The target was small ribosomal subunit protein bS6 from Caldilineaceae.

Target sequence: MEGAEAREYELVYILQPELNDDSINSFDTRLCDAIAAQGGADIVTEAWGKRNLAYPIKRYFEGYYILHRFQMPSNGTEEVERVLRFSEDVVRYLLMRSED

Starting nanobody, numbered sequentially along the chain: ELQLVESGGGLVQAGGSLTVSCAASGFTSSIKQMGWSRQAPGKERELVAMIFKEGIALYADTVEGRFTISRDNAKNTLYLQMNSLKPEDTAMYYCVAATRPRATFSNEIFKYWGQGTQVTVSG

This is the structural model for those sequences.
Amino acid sequence: MEGAEAREYELVYILQPELNDDSINSFDTRLCDAIAAQGGADIVTEAWGKRNLAYPIKRYFEGYYILHRFQMPSNGTEEVERVLRFSEDVVRYLLMRSED
Amino acid sequence: ELQLVESGGGLVQAGGSLTVSCAASGFTSSIKQMGWSRQAPGKERELVAMIFKEGIALYADTVEGRFTISRDNAKNTLYLQMNSLKPEDTAMYYCVAATRPRATFSNEIFKYWGQGTQVTVSG
Repeated sequence: MEGAEAREYELVYILQPELNDDSINSFDTRLCDAIAAQGGADIVTEAWGKRNLAYPIKRYFEGYYILHRFQMPSNGTEEVERVLRFSEDVVRYLLMRSED
Repeated sequence: ELQLVESGGGLVQAGGSLTVSCAASGFTSSIKQMGWSRQAPGKERELVAMIFKEGIALYADTVEGRFTISRDNAKNTLYLQMNSLKPEDTAMYYCVAATRPRATFSNEIFKYWGQGTQVTVSG
């Protein structure tokens, strides 16, 4: 009994633009490990690259956009969001449930 | 019900700029995500921009760097600033909206569509 059924999630997050590829990959690996630790599976990743922000955030006008789609028990969302919130490199994120 | 009305279309020279607007009315508190889709003559509809929460906007590669989407929540108005316009940007531009946010960059997530405003780029 895990306390929640698996749901399909979509996550878009934005990393600050001054990171090099190694730092981007390191953070994304840590985030995916957190998803897996929460019972997440079937992670599909789309790296959208450096894109403009709709308005400046922390004086950044652009950022690196990464999309993940994955399945995870709904009780794992707090930990995934914790990883995103406590990174100084994450400019914004939006975690959404694909199916309601 | 929720209604979307576009305006600001017209004829513009290649290299020029134009802003189109979309006024949302009716059930606007239900709108969670908005965007712009376009249909050129003889082509399929193409999503050109969408905006999530404040500060998250995505663009089709064909318009990245030239178009800027923005939203004025107080006026329930969506904008698309189009710069460096090309004849290939000629299309009917549709305001689109969804009541459920989705990260997929696709027309299929948007259930509400305006009537469109024509943008014609000559050159």

All structures and binding outcomes here were computed, and none was measured experimentally.

## Trial 1: G55V

G55V, in CDR2, was predicted to bind worse than the starting design, the first incumbent. Neither had a reliable pose, so contacts could not explain the cost of trading flexible glycine for branched valine.

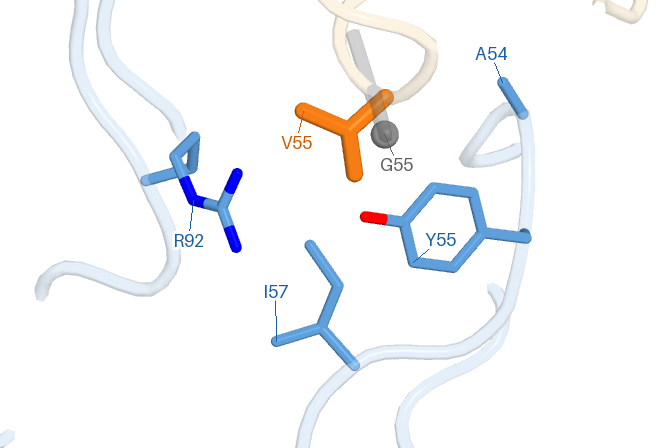
G55V near target Ala54, Tyr55 and Arg92, with the old residue gray, the new orange and the target blue. Here and below, any dashes link polar atoms that lie close in one sampled model; some don't hold up in repeat predictions, and the text doesn't count them.

## Trial 2: K53G, I56L, L58I

K53G, I56L and L58I together probably loosened binding in the model. They removed a CDR2 charge and reshaped two hydrophobic side chains, but the nanobody still could not be placed reliably, leaving the cause unclear.

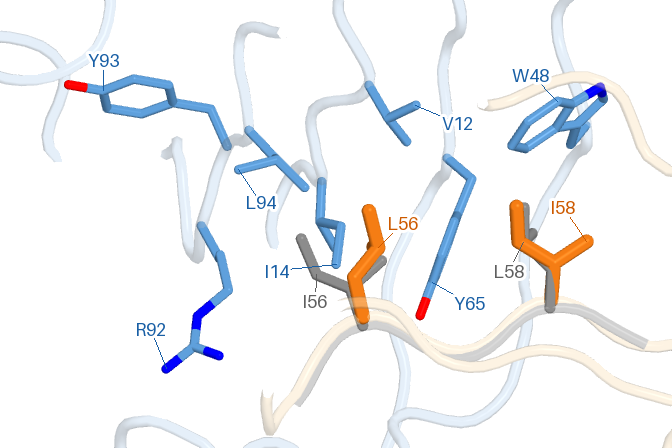
I56L and L58I near target Trp48, Tyr65, Arg92 and Leu94.

## Trial 3: T104L

With T104L, in CDR3, the predicted interface was likely better, and this design became the incumbent. A credible pose emerged, with Leu104 against target Arg69. The longer, nonpolar side chain may have suited the aliphatic stem of that arginine.

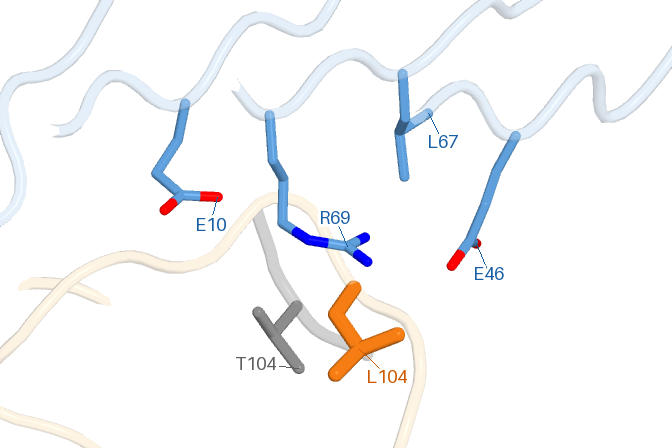
T104L near target Glu10, Glu46, Leu67 and Arg69.

## Trial 4: L58I

After L58I, the binder was expected to lose affinity. Its Leu58 had rested against target Trp48, Tyr65 and Leu67, whereas isoleucine kept only the aromatics. Binder Phe52 also lost target Val12, among other shifts. Branching nearer the backbone apparently fitted this hydrophobic patch less well.

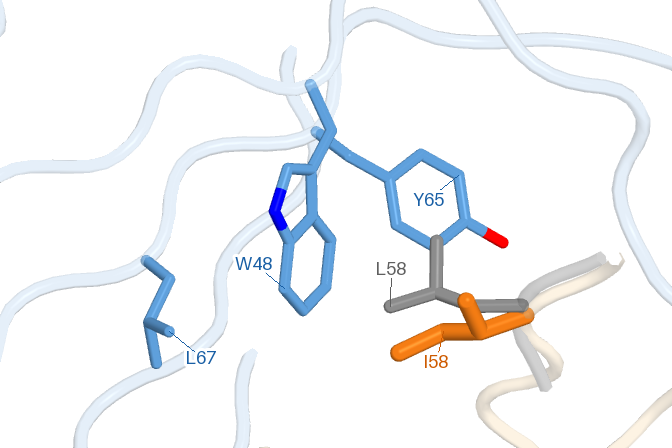
L58I beside target Trp48, Tyr65 and Leu67.

## Trial 5: I56E, Y59E, P101H

In predicted binding, I56E, Y59E and P101H made the design far inferior, with no dependable pose. Binder Ile56 had covered target Arg92 and Leu94, and Pro101 had met target Met96, while Tyr59 only grazed the surface. Putting charged or polar groups into these packing sites was plausibly costly, though no single replacement could be blamed.

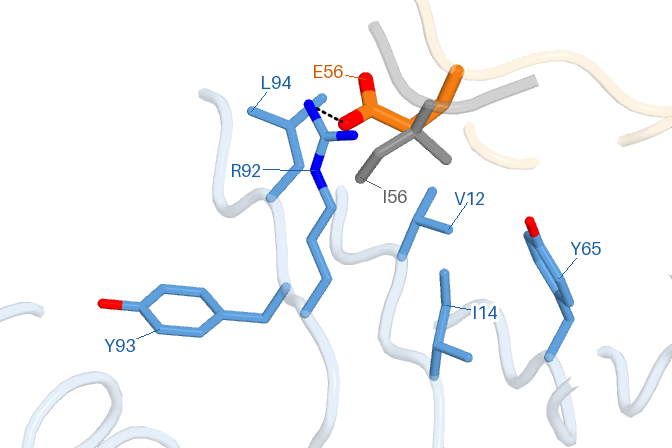
I56E near target Val12, Tyr65, Arg92 and Leu94.

## Trial 6: E54L, R100Y, A103L

E54L, R100Y and A103L came out worse than the incumbent in the prediction. Binder Leu54 traded packing on target Leu94 for Arg92 and made backbone hydrogen bonds to target Tyr55 and Arg92. In CDR3, Tyr100 engaged target Glu99, and Leu103 reached target Leu11, Val12 and Met96 while leaving Leu67. Binder Phe52 lost its contact with Val12, so the new packing may have displaced something more useful.

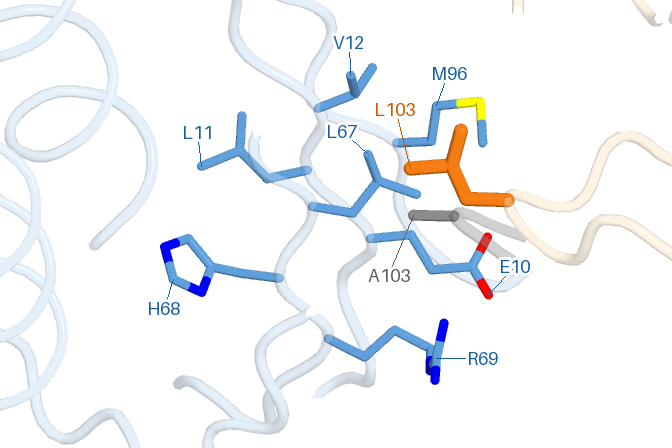
A103L among target Glu10, Leu11, Val12 and Met96.

## Trial 7: I56S, L104I, F105G

I56S, L104I and F105G were flagged as probably much looser in modelled binding, and the pose became uncertain. The original side chains had lain against target Arg92 and Leu94, Arg69, and Trp48, respectively. Serine and glycine removed much nonpolar surface, a reasonable but untested explanation.

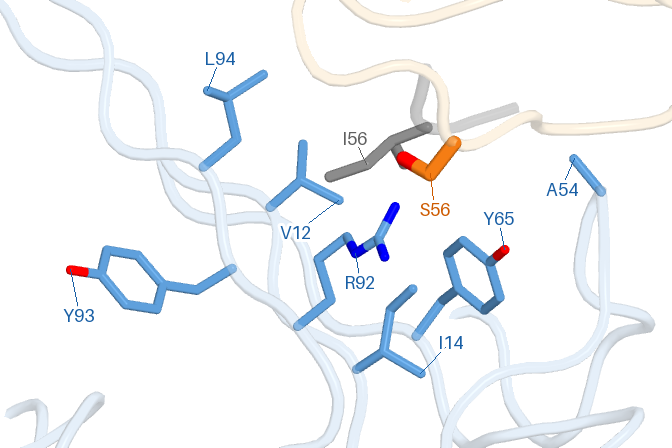
I56S laid onto the earlier design's pose, near target Arg92 and Leu94.

## Trial 8: F52Y

The computed interface for F52Y was far worse, and no convincing pose remained. Phe52, in CDR2, had nestled against target Val12, Leu94 and Met96. Tyrosine added only a hydroxyl, suggesting that this hydrophobic patch offered it neither room nor a hydrogen-bond partner.

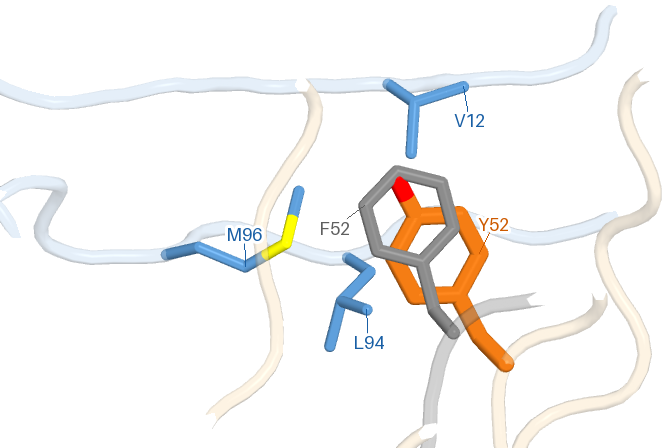
F52Y beside target Val12, Leu94 and Met96.

## Trial 9: R100Y

After R100Y alone, the binder showed a large loss in predicted affinity and could no longer be placed with confidence. Its Arg100 had merely brushed target Glu99, so direct contacts explained little. The arginine may have supported the shape of CDR3 or complemented the target's acidic tail.

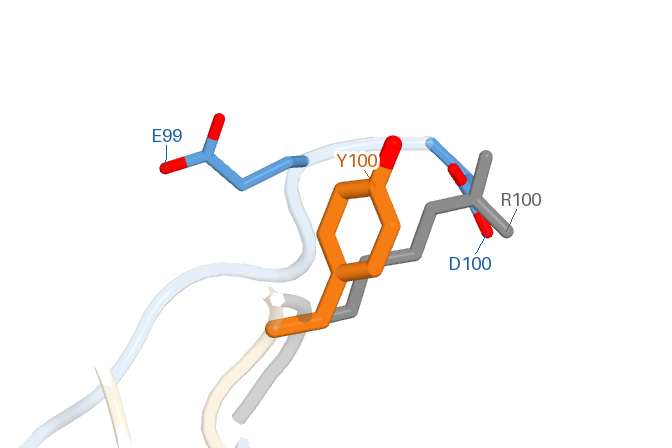
R100Y near target Glu99 and Asp100.

## Trial 10: I56Q, A57M, L58F

As modelled, I56Q, A57M and L58F left the binder far inferior, without a trustworthy pose. Its Ala57 had made a backbone hydrogen bond to target Tyr65, between the packing residues Ile56 and Leu58. Adding polarity and bulk together probably spoiled the fit of this CDR2 stretch.

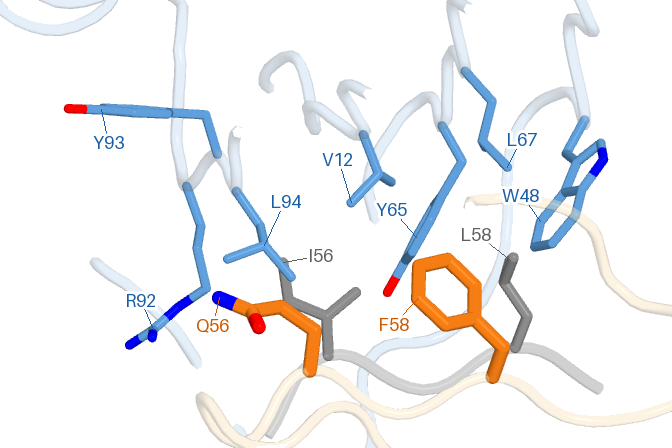
I56Q and L58F near target Trp48, Tyr65, Leu67 and Leu94.

## Trial 11: G55D

G55D was predicted to bind better and joined T104L in the incumbent. Binder Gly55 had scarcely reached target Ala54 and Tyr55, whereas aspartate formed a salt bridge with target Arg92. Since valine here had hurt the starting design, the benefit likely came from charge rather than added bulk.

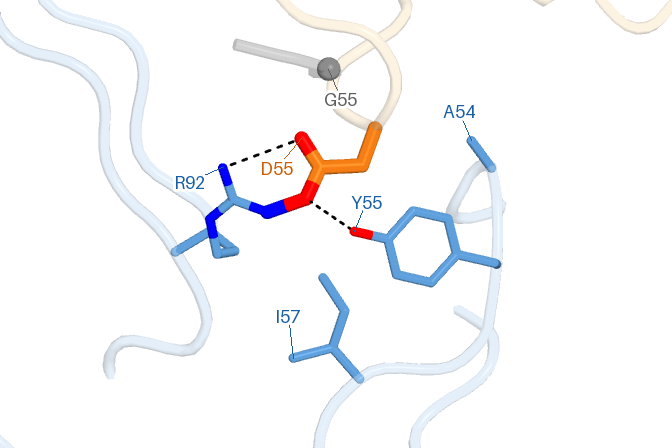
G55D near target Ala54, Tyr55 and Arg92.

## Trial 12: A103D

A103D probably made modelled binding much looser, and a reliable pose was lost. Binder Ala103 had sat against target Glu10 and Leu67, with backbone hydrogen bonds to Glu10 and Arg69. A carboxylate there presumably faced both partial burial and repulsion from Glu10.

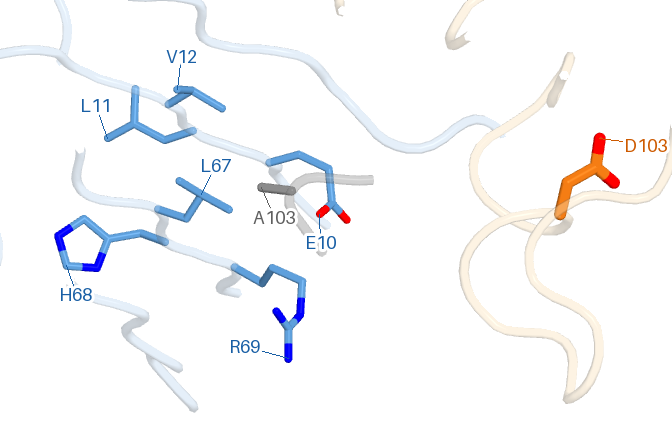
A103D laid onto the earlier design's pose, near target Glu10, Leu67 and Arg69.

## Trial 13: K53E, D55G, L104S

With K53E, D55G and L104S, the predicted interface was far worse. Binder position 53 let go of target Leu94, Gly55 gave up the salt bridge to target Arg92, and Ser104 hardly reached target Arg69. The backbone hydrogen bond from binder Ala103 to Arg69 also disappeared. Losing the contacts from both earlier gains apparently outweighed new CDR2 contacts with target Tyr55 and Tyr65.

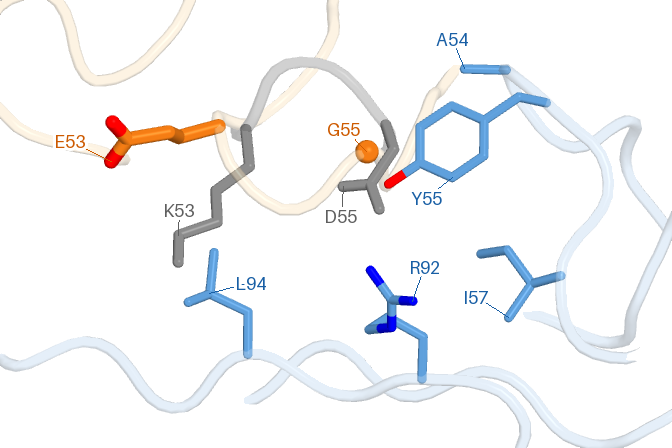
D55G and K53E near target Tyr55, Arg92 and Leu94.

## Trial 14: A57Q, Y59I, L104Q

After A57Q, Y59I and L104Q, the binder gained predicted affinity, and all three were carried forward. Gln57 packed against target Ala54, where alanine had only skimmed target Tyr65. Ile59, like the tyrosine, grazed target Trp48 and Arg51, and Gln104 kept leucine's contact with target Arg69.

Binder Phe105 gained a backbone hydrogen bond to target Glu46, while binder Glu64 and Ala103 lost hydrogen bonds to target Asn52 and Arg69, respectively. This trial alone could not apportion the credit.

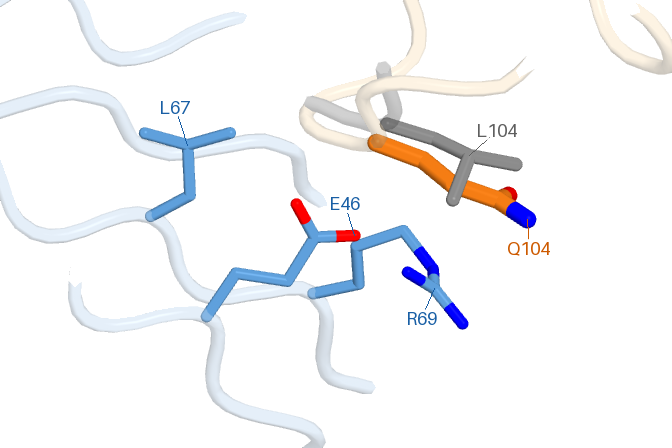
L104Q near target Glu46, Leu67 and Arg69.

## Trial 15: K53E

For predicted binding, K53E left the design about on par with the incumbent, which was retained. Neither lysine nor glutamate held a steady target contact in this background, presumably why a charge reversal mattered so little.

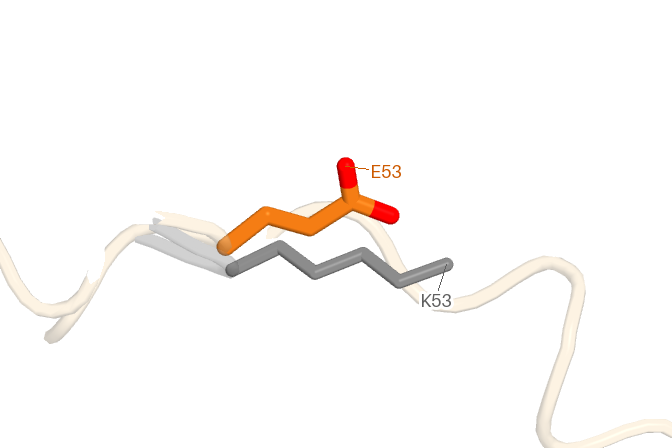
K53E, with no target residue close enough to draw.

## Trial 16: Q104N

Set against the incumbent, Q104N was computed to be worse. Asparagine still touched target Arg69, but binder Phe105 lost its backbone hydrogen bond to target Glu46. Shortening the side chain by one methylene may have shifted the loop, consistent with leucine's earlier advantage over the shorter threonine.

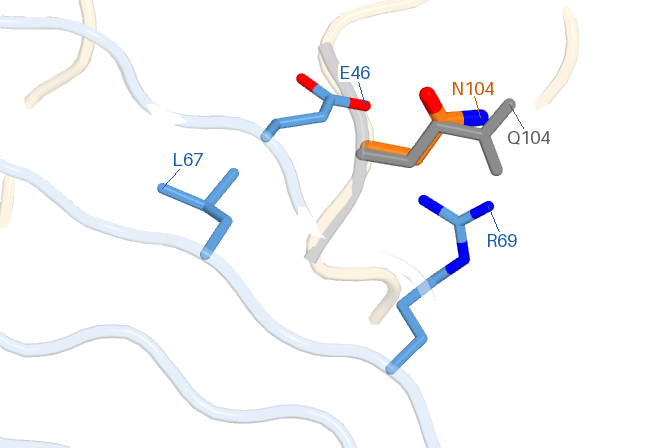
Q104N near target Glu46, Leu67 and Arg69.

## Trial 17: F52S, E54G, Q57A

F52S, E54G and Q57A were flagged in the prediction as probably far looser, with no settled pose. They removed the ring covering target Val12, Leu94 and Met96, a glutamate lying against Leu94, and the glutamine contacting target Ala54. Binder Phe52 was a natural suspect given its earlier sensitivity, but its share was not isolated.

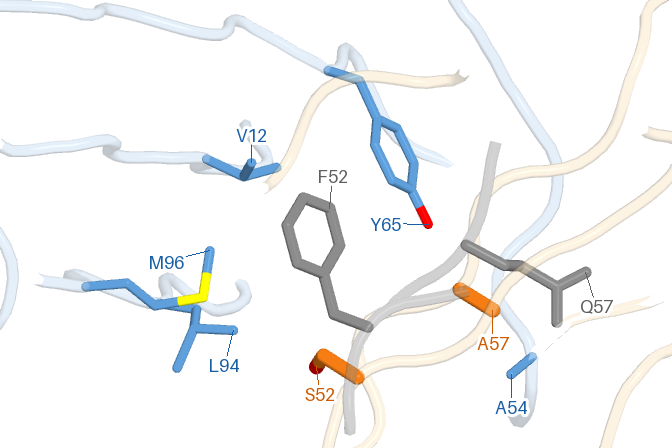
Q57A and F52S near target Val12, Ala54, Leu94 and Met96.

## Trial 18: R100Y

On the newer incumbent, R100Y gave a far worse predicted interface. Binder Arg100 had only brushed target Ser98. Tyrosine packed against target Glu99, and binder Asp55 gained contacts with target Tyr55, but binder Phe52 lost target Leu94. As in trial 6, extra peripheral contacts may have come at the expense of central packing.

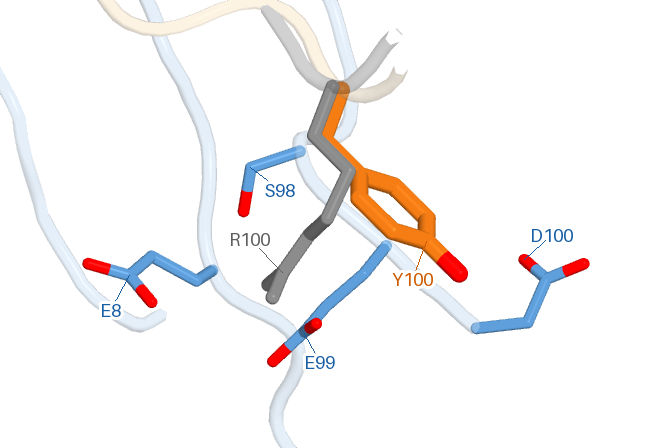
R100Y near target Glu8, Ser98, Glu99 and Asp100.

## Trial 19: I59Y

After the reversion I59Y, affinity was expected to fall below the incumbent's. Tyrosine made a backbone hydrogen bond to target Arg51, which isoleucine had only grazed, yet binder Phe52 and Arg102 lost packing against target Leu94 and Glu10, respectively. Ile59 therefore seemed to help indirectly, perhaps by letting both loops seat better.

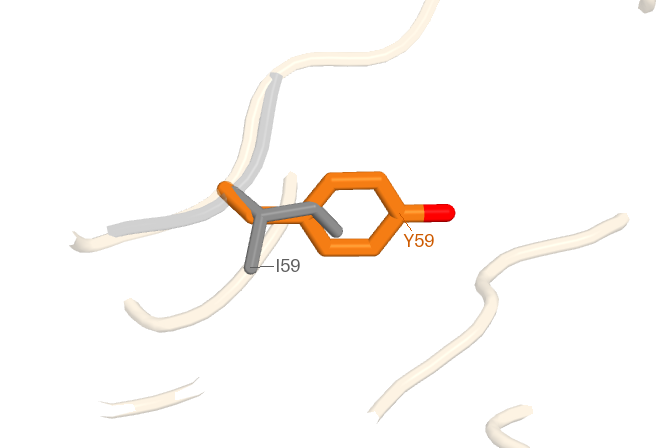
I59Y, with no target residue near enough to show.

## The final design

The best design came from trial 14 and carried G55D, A57Q, Y59I and T104Q relative to the start. It was predicted to bind far better than the starting nanobody, with moderate confidence in its interface.

Final sequence: ELQLVESGGGLVQAGGSLTVSCAASGFTSSIKQMGWSRQAPGKERELVAMIFKEDIQLIADTVEGRFTISRDNAKNTLYLQMNSLKPEDTAMYYCVAATRPRAQFSNEIFKYWGQGTQVTVSG

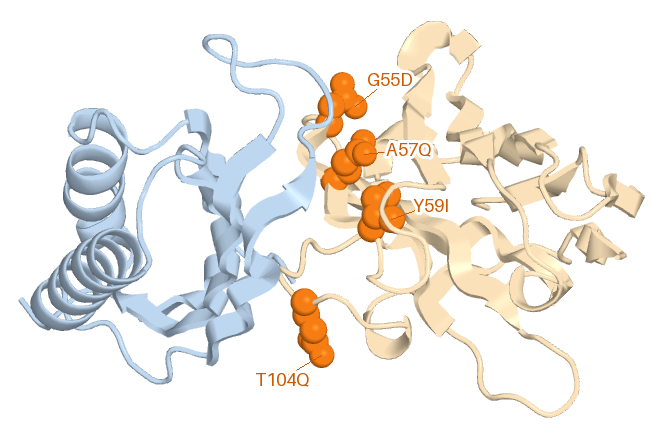
The final complex, with the target pale blue, the binder pale orange and side chains differing from the start as orange spheres.

## What this target wants

The predictions favored a hydrophobic CDR2 surface against the target's strands: Phe52 on target Val12, Leu94 and Met96, Ile56 on target Arg92 and Leu94, and Leu58 on target Trp48, Tyr65 and Leu67. Even conservative replacements hurt at 52 and 58, whereas 56 was changed only in combinations. Around this core, they favored Asp55 paired with target Arg92, and isoleucine over tyrosine at 59. Framework Asp61 and Glu64 added polar contacts with target Arg51 and Asn52 in the final model.

In CDR3, the preferred design placed Pro101 on target Met96, Arg102 and a small Ala103 against target Glu10, and Phe105 on target Trp48. Position 104 seemed to need reach along target Arg69, supplied by leucine or glutamine.

The predictions argued against valine at binder position 55, tyrosine in place of Arg100, and aspartate at 103. Added contacts were also a poor guide, since variants that gained them while eroding the packing of binder Phe52 were consistently predicted to bind worse.